The starting design is a 121-residue nanobody (VHH) that sits against a largely helical surface of CarH, an HTH-type transcriptional repressor from Myxococcus xanthus. All structures and outcomes here are computed from predicted models of the interface, not measured.

Target sequence: MAERTYRINIAAELAGVRVELIRAWERRYGVLTPRRTPAGYRAYTDRDVAVLKQLKRLTDEGVAISEAAKLLPQLMEGLEAEVAGRGASQDARPHAETWRESMLAATQAYDQPRVSDVLDEVLAALPPLKAFDEVLAPLLCDVGERWESGTLTVAQEHLVSQMVRARLVSLLHAAPLGRHRHGVLACFPEEEHEMGLLGAALRLRHLGVRVTLLGQRVPAEDLGRAVLALRPDFVGLSTVASRSAEDFEDTLTRLRQALPRGLPVWVGGAAARSHQAVCERLAVHVFQGEEDWDRLAGT

Starting design: EVQLVESGGGVVQPGGSLRLSCAASGFTFSSYAMSWVRQAPGKGPEWVSEISGSGGSTYYADSVKGRFTISRDNSKNTLYLQMNSLRPEDTALYYCARDKYSWYRGGMDVSSQGTLVTVSS

Here is the predicted structure of the unmutated complex.
Amino acid sequence: MAERTYRINIAAELAGVRVELIRAWERRYGVLTPRRTPAGYRAYTDRDVAVLKQLKRLTDEGVAISEAAKLLPQLMEGLEAEVAGRGASQDARPHAETWRESMLAATQAYDQPRVSDVLDEVLAALPPLKAFDEVLAPLLCDVGERWESGTLTVAQEHLVSQMVRARLVSLLHAAPLGRHRHGVLACFPEEEHEMGLLGAALRLRHLGVRVTLLGQRVPAEDLGRAVLALRPDFVGLSTVASRSAEDFEDTLTRLRQALPRGLPVWVGGAAARSHQAVCERLAVHVFQGEEDWDRLAGT
Amino acid sequence: EVQLVESGGGVVQPGGSLRLSCAASGFTFSSYAMSWVRQAPGKGPEWVSEISGSGGSTYYADSVKGRFTISRDNSKNTLYLQMNSLRPEDTALYYCARDKYSWYRGGMDVSSQGTLVTVSS
Repeated sequence: MAERTYRINIAAELAGVRVELIRAWERRYGVLTPRRTPAGYRAYTDRDVAVLKQLKRLTDEGVAISEAAKLLPQLMEGLEAEVAGRGASQDARPHAETWRESMLAATQAYDQPRVSDVLDEVLAALPPLKAFDEVLAPLLCDVGERWESGTLTVAQEHLVSQMVRARLVSLLHAAPLGRHRHGVLACFPEEEHEMGLLGAALRLRHLGVRVTLLGQRVPAEDLGRAVLALRPDFVGLSTVASRSAEDFEDTLTRLRQALPRGLPVWVGGAAARSHQAVCERLAVHVFQGEEDWDRLAGT
Repeated sequence: EVQLVESGGGVVQPGGSLRLSCAASGFTFSSYAMSWVRQAPGKGPEWVSEISGSGGSTYYADSVKGRFTISRDNSKNTLYLQMNSLRPEDTALYYCARDKYSWYRGGMDVSSQGTLVTVSS
């Protein structure tokens, strides 16, 4: 069973707050991040209603809304403990799982309008990086696994991946332009999976890095020519497909040799972590975790 | 609050087996890939294995391939590592980590404290 939710007009009635004020608080102070229903409406939970009631109470007592927002975490911690102790919890699957299940079902049915509706809902409800990390990338991984196992066709995989790619490109174009460093991003020459590279590009742009995204199917020699012309601060490479240690080393050797010796080269993706010793011998950094973003961005 | 709590470490003879568990809470478990990492005495961290959010894709460091098996049960929010044919060089502190898909894997951001595995006679 899904968690009980309310449309904005019912949430407003329950909390005693005008709809326009709810929208203003959401927009200006980020005190709520309501999900959308499959039909596209904002869905407010019992917790969201409790948040609205607390903001109403504090502002009625003369507390500025900006200050009331700062007080919410501690107030809500106490209220959440109290609510958990009072009510029987309904089975509430996380929204991310529900969105992925809806998109998968729509993909299986070739229902492009439905996939589009759910994508719009996700991107309206979550910041771009969180939408990518929690919904879009896991979905594409699952779709790729199902395609490989035979439970989805190539056409089904293409349908969803093309729609997701289009949205990621739009998010990338809307992200702030970076000025303080320059990264050139490309996939390994034989790598067909571009989505991780797009996710990395999006993250780097939000960290202020200028990104030149070359994508897939760039031969090592052509990457070298691009790097000589662009003079970037680093190269980021992506590889996902499993490879033998021999094949991985051969490919990475060609890439490293095509690039200037002093230029930092980073590689991300599961195949890179499987062959970390090869990367170390070739003086290529393996992306491991969140702290590596600061090193890439020069911060 | 995101929590990862591991268990299953201990002392085992060479050639033996152990199964590690990692219980996850405070986040949508199925949305994240999960990894096992180990740190031998006097060495830096070594990534061991990764499993996708669905469980459909697994990856292993060359040093453990064929001997270790990663798995997960999303209904129990639990990650596992089955370690077989253990060797003295597998002696390490083993911990689990939540892994983001940001570079299509390789975004570890939260880890457990670790459980010690000792392989010796």

The binder's CDR3 loop lays W103 against target A200, G268, F287, W293 and L296, and Y101 against target A137, P138 and C141. Binder E50 and D99 form salt bridges with target R273. Binder S52, S54 and S57 hydrogen-bond to target E145, while binder S30 and S31 bond to target R100.

The first mutant, E50D, shortens one of the binder acids paired with target R273. Predicted binding is essentially unchanged, and the starting design remains the running best. D50 keeps the salt bridge, although binder D62 loses its hydrogen bonds to target S274 and H275. Either acid appears able to reach the arginine.

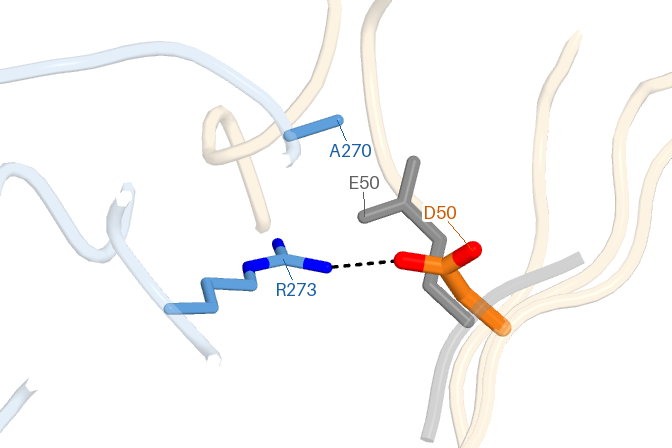
E50D beside target A270 and R273, with the old side chain gray, the new one orange and target residues blue. Dashes in these pictures mark polar contacts in a single prediction; the description keeps to bonds found in a majority of the models.

E50S replaces the same salt-bridging glutamate with a small, neutral hydroxyl side chain. This mutant is a poorer predicted binder. S50 hydrogen-bonds to target R273, and binder R105 gains contact with target A137, but these probably do not make up for the lost charge pair.

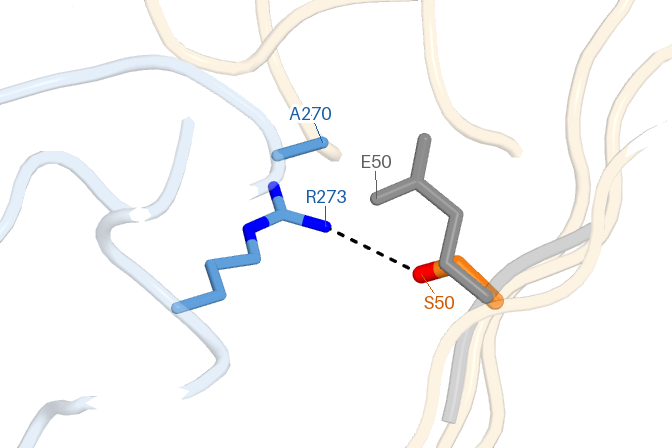
E50S with target A270 and R273.

E50A leaves only a methyl group where the acid met target R273. Predicted affinity stays about level. A50 has no stable contact, and the pose shifts: binder Y104 meets target A200, binder R105 reaches target D133 and A137, and binder Y101 leaves target A137 and P138. The rearrangement may compensate for the missing salt bridge, which is evidently not indispensable.

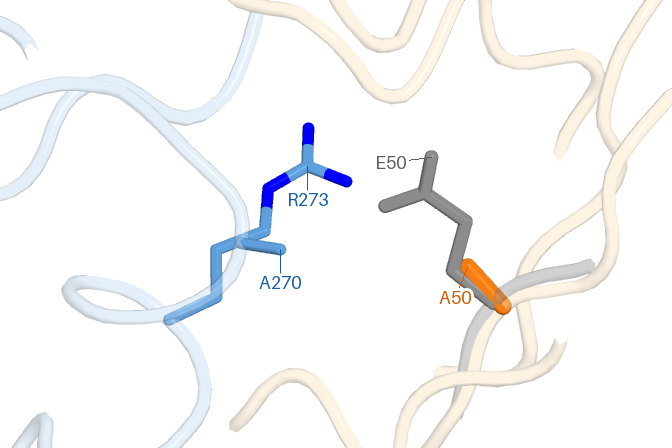
E50A alongside target A270 and R273.

E50Y puts an aromatic ring in place of the acid facing target R273. The mutation is predicted to diminish binding, so E50 stays. Y50 only grazes the arginine, and binder D62 loses its backbone bond to target S274, though binder T28 gains a bond to target R93. The tyrosine seems to give up the charge without offering useful packing.

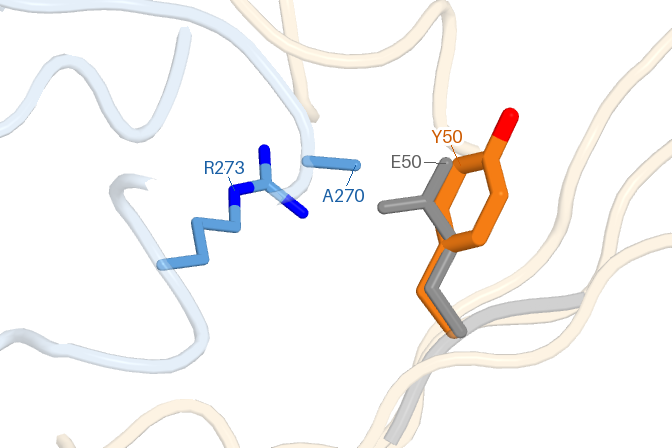
E50Y near target A270 and R273.

The next mutant combines A40P, S54K and S102Y. Beforehand, binder A40 makes no steady contact, S54 bonds to target E145, and S102 just brushes target G196 and W293. Predicted binding is improved, and this becomes the running best. Y102 lies against target R203, F287, E290 and W293 and hydrogen-bonds to E290. K54 rests on target D142, while P40 remains out of contact. Filling a partly aromatic site with a ring is the likeliest explanation, but the three mutations are not tested separately.

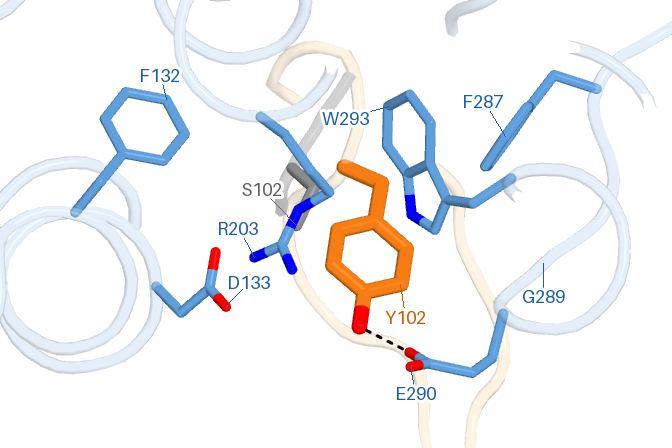
S102Y among target residues including R203, F287, E290 and W293.

On this background, S57N alters a binder serine that both touches and hydrogen-bonds to target E145. Predicted affinity is lower. N57 still touches the glutamate but loses the bond, and new contacts elsewhere, including one from binder P45 to target Q276, do not offset the change. The short hydroxyl probably fits this carboxylate better than an amide does.

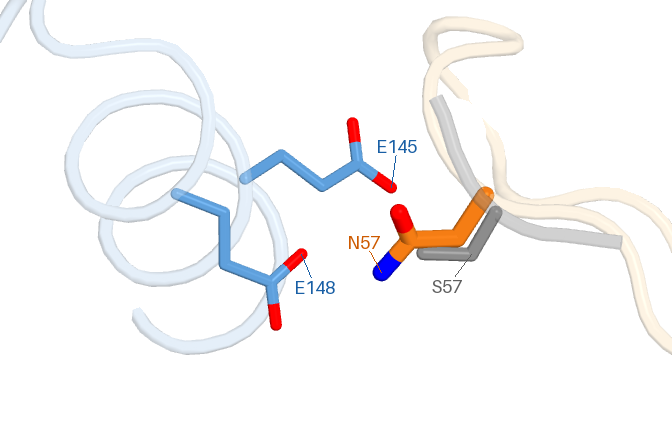
S57N with target E145 and E148.

W47Y and S57K together change the binder tryptophan lying on target R273 and S274 and the serine bonded to target E145. Predicted binding is about the same, and the pair is not carried forward. Y47 preserves the tryptophan's contacts. K57 loses the hydrogen bond but forms a salt bridge with target E148, which may be a roughly even exchange.

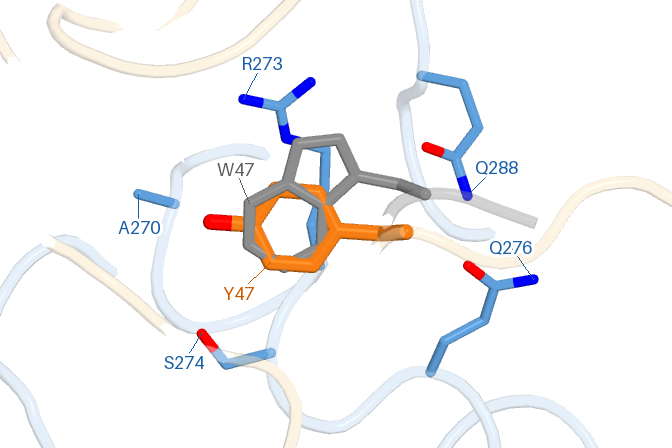
W47Y with nearby target residues, including R273, S274 and Q276.

W47Y is next paired with S31N, so the ring on target R273 and S274 changes along with a serine bonded to target R100. The mutant is superior by the score and becomes the running best. N31 keeps the R100 bond. Y47 keeps its packing, and its backbone, like that of binder P45, now bonds to target Q276. Binder R105 takes over from Y101 on target C141. The added framework bonds, with S57 intact, may explain the gain, though neither mutation can be credited alone.

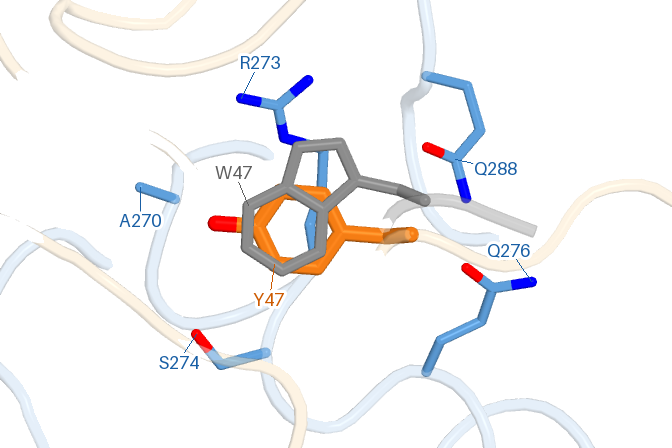
W47Y amid target A270, R273, S274, Q276 and Q288.

A61S adds a hydroxyl to a binder alanine in marginal contact with target S274. Predicted affinity hardly moves, and the running best stands. S61 is just as peripheral, which may be why the change matters little. Elsewhere, binder T28 gains contact with target P94, while binder Y102 loses its bond to target E290 and binder D62 its packing on target H275.

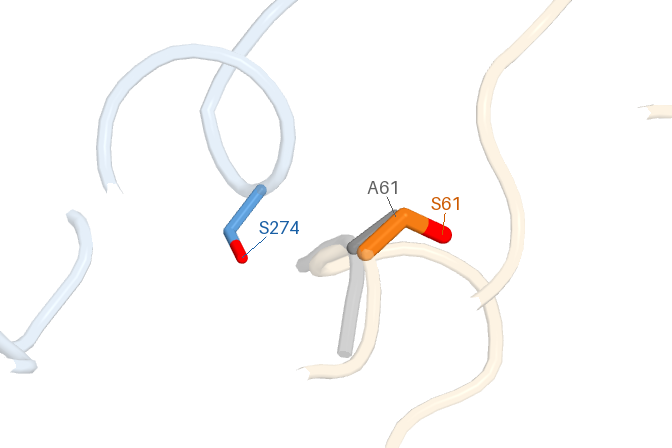
A61S next to target S274.

Another mutant carries P45L, G55T, S57K, S111K and L116Q. Of the binder residues replaced, P45 bonds through its backbone to target Q276, S57 bonds to target E145 through both backbone and side chain, and the rest have no lasting contact. Predicted binding is reduced. The L45 backbone bonds to target Q276 and Q288, T55 bonds to target E145, and K57 trades its E145 bonds for a salt bridge with target E148. K111 and Q116 make no steady contact. Binder Y59, however, loses its hold on target V240, A270 and A271. The losses at positions 57 and 59 may outweigh the additions.

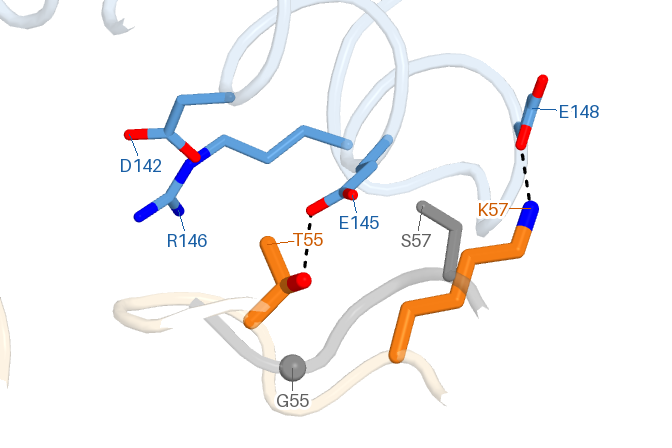
S57K and G55T with target D142, E145, R146 and E148.

V2L, P45L and S57K revisit the binder residues bonded to target Q276 and E145, adding a change at a valine without steady contact. The result is a far poorer predicted binder. The model finds no reliable placement for the nanobody, so there are no contacts to explain the loss or assign it to one mutation.

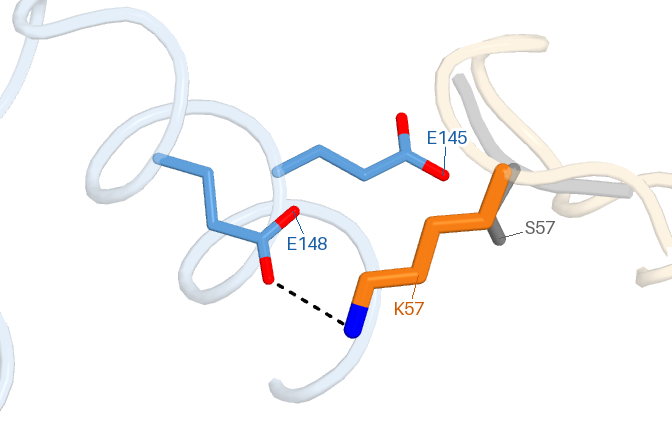
S57K and target E145 and E148.

P45L is then combined with E50D, R87K and L116Q. Binder P45 bonds to target Q276 and E50 pairs with target R273, whereas R87 and L116 have no stable partner. Predicted affinity is much lower. D50 retains the salt bridge, but neither L45 nor Y47 bonds to target Q276, and binder Y59 and D62 lose packing on target A271 and H275, respectively. A loosened framework contact is a plausible cause. Every mutant containing P45L fares worse, which casts suspicion on it, although it is never tested alone.

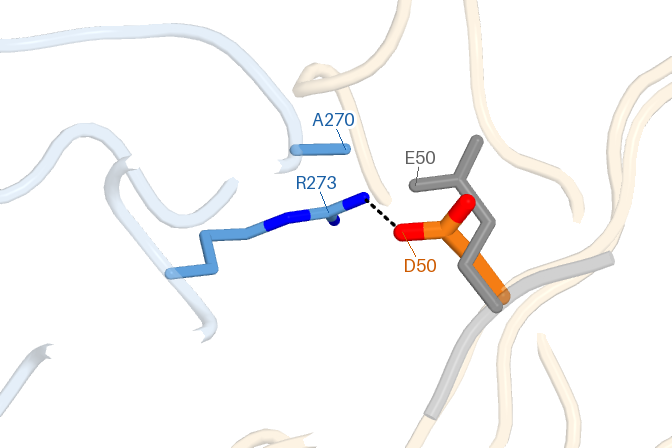
E50D shown with target A270 and R273.

The following mutant brings together V11L, N31S, P41H, E50D and A61S. Binder N31 bonds to target R100, E50 pairs with target R273, and A61 skims target S274; V11 and P41 have no steady contact. Predicted binding is slightly improved, making this the running best. S31, D50 and S61 keep their predecessors' contacts, and L11 and H41 add none. Binder Y101 returns to target C141, binder R105 moves from there to target A270, and binder Y59 leaves target A271. These small shifts do not clearly explain the gain, but the result suggests that N31 is dispensable.

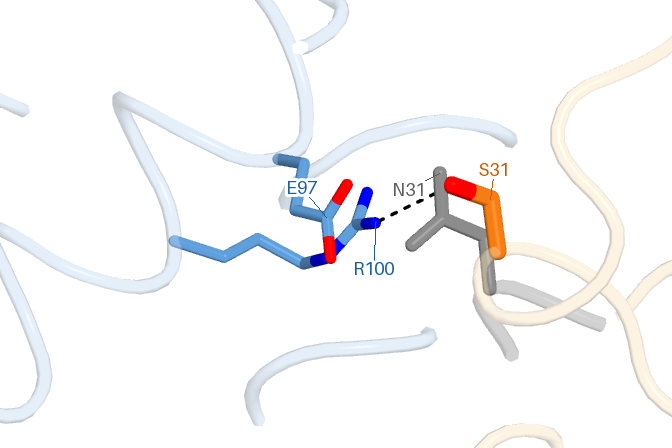
N31S with target E97 and R100.

Y59W enlarges a binder tyrosine that rests on target A270 and hydrogen-bonds to the backbone of target V240. The mutant is far inferior by the score. W59 instead touches target R273 and bonds to target S274, and the pose shifts. Binder Y47 and Y60 lose contacts with target S274, and binder S57 no longer packs against target E145, while new contacts appear between the two N-termini. The larger indole, lacking the hydroxyl, probably cannot occupy the tyrosine's site.

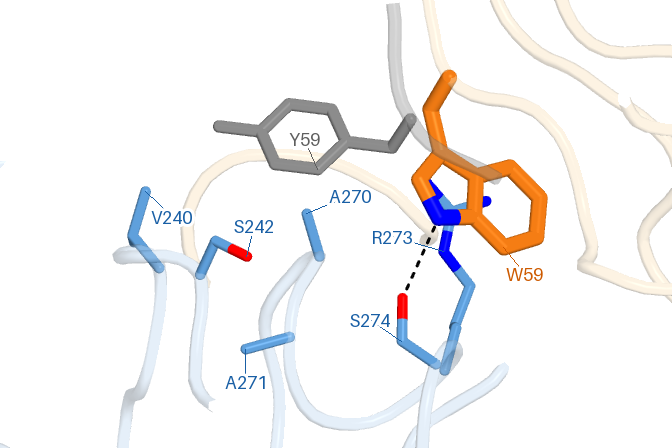
Y59W among target residues including V240, A270, R273 and S274.

The best design overall therefore keeps Y59 and differs from the start by V11L, A40P, P41H, W47Y, E50D, S54K, A61S and S102Y. It is a far better predicted binder than the starting design, with a confidently modelled interface.

Final design: EVQLVESGGGLVQPGGSLRLSCAASGFTFSSYAMSWVRQPHGKGPEYVSDISGKGGSTYYSDSVKGRFTISRDNSKNTLYLQMNSLRPEDTALYYCARDKYYWYRGGMDVSSQGTLVTVSS

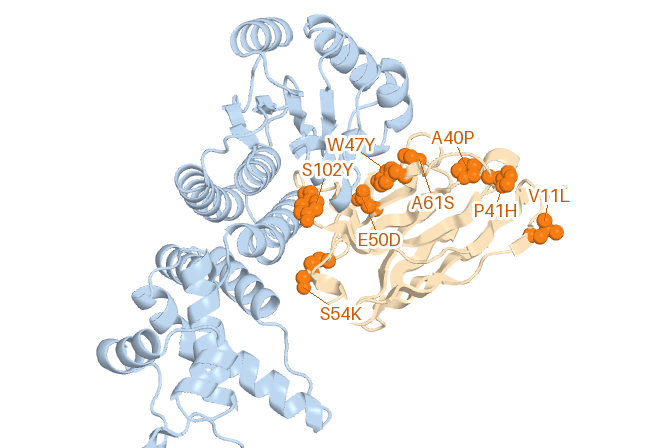
The final complex, with the target pale blue, the binder pale orange and side chains that differ from the start as orange spheres.

Against CarH, the predictions favor an aromatic CDR3. Binder Y101 covers target A137, P138 and C141, Y102 and W103 share target F287 and W293, and Y104 meets target L140, C141, H193 and V240. Of these, only position 102 is varied, and only alongside other mutations.

Around that core, the predictions favor well-fitted polar groups: serines at binder 52 and 57 for target E145, serine or asparagine at binder 31 for target R100, and acids at binder 50 and 99 for target R273. Either acid serves at 50, and alanine is tolerated with a shifted pose. Tyrosine suits binder 59, where it reaches the target V240 backbone, and an aromatic ring at binder 47 covers target R273 and S274. The changes to avoid in the binder are tryptophan at 59, asparagine at 57, serine or tyrosine at 50 and, less certainly, leucine at 45.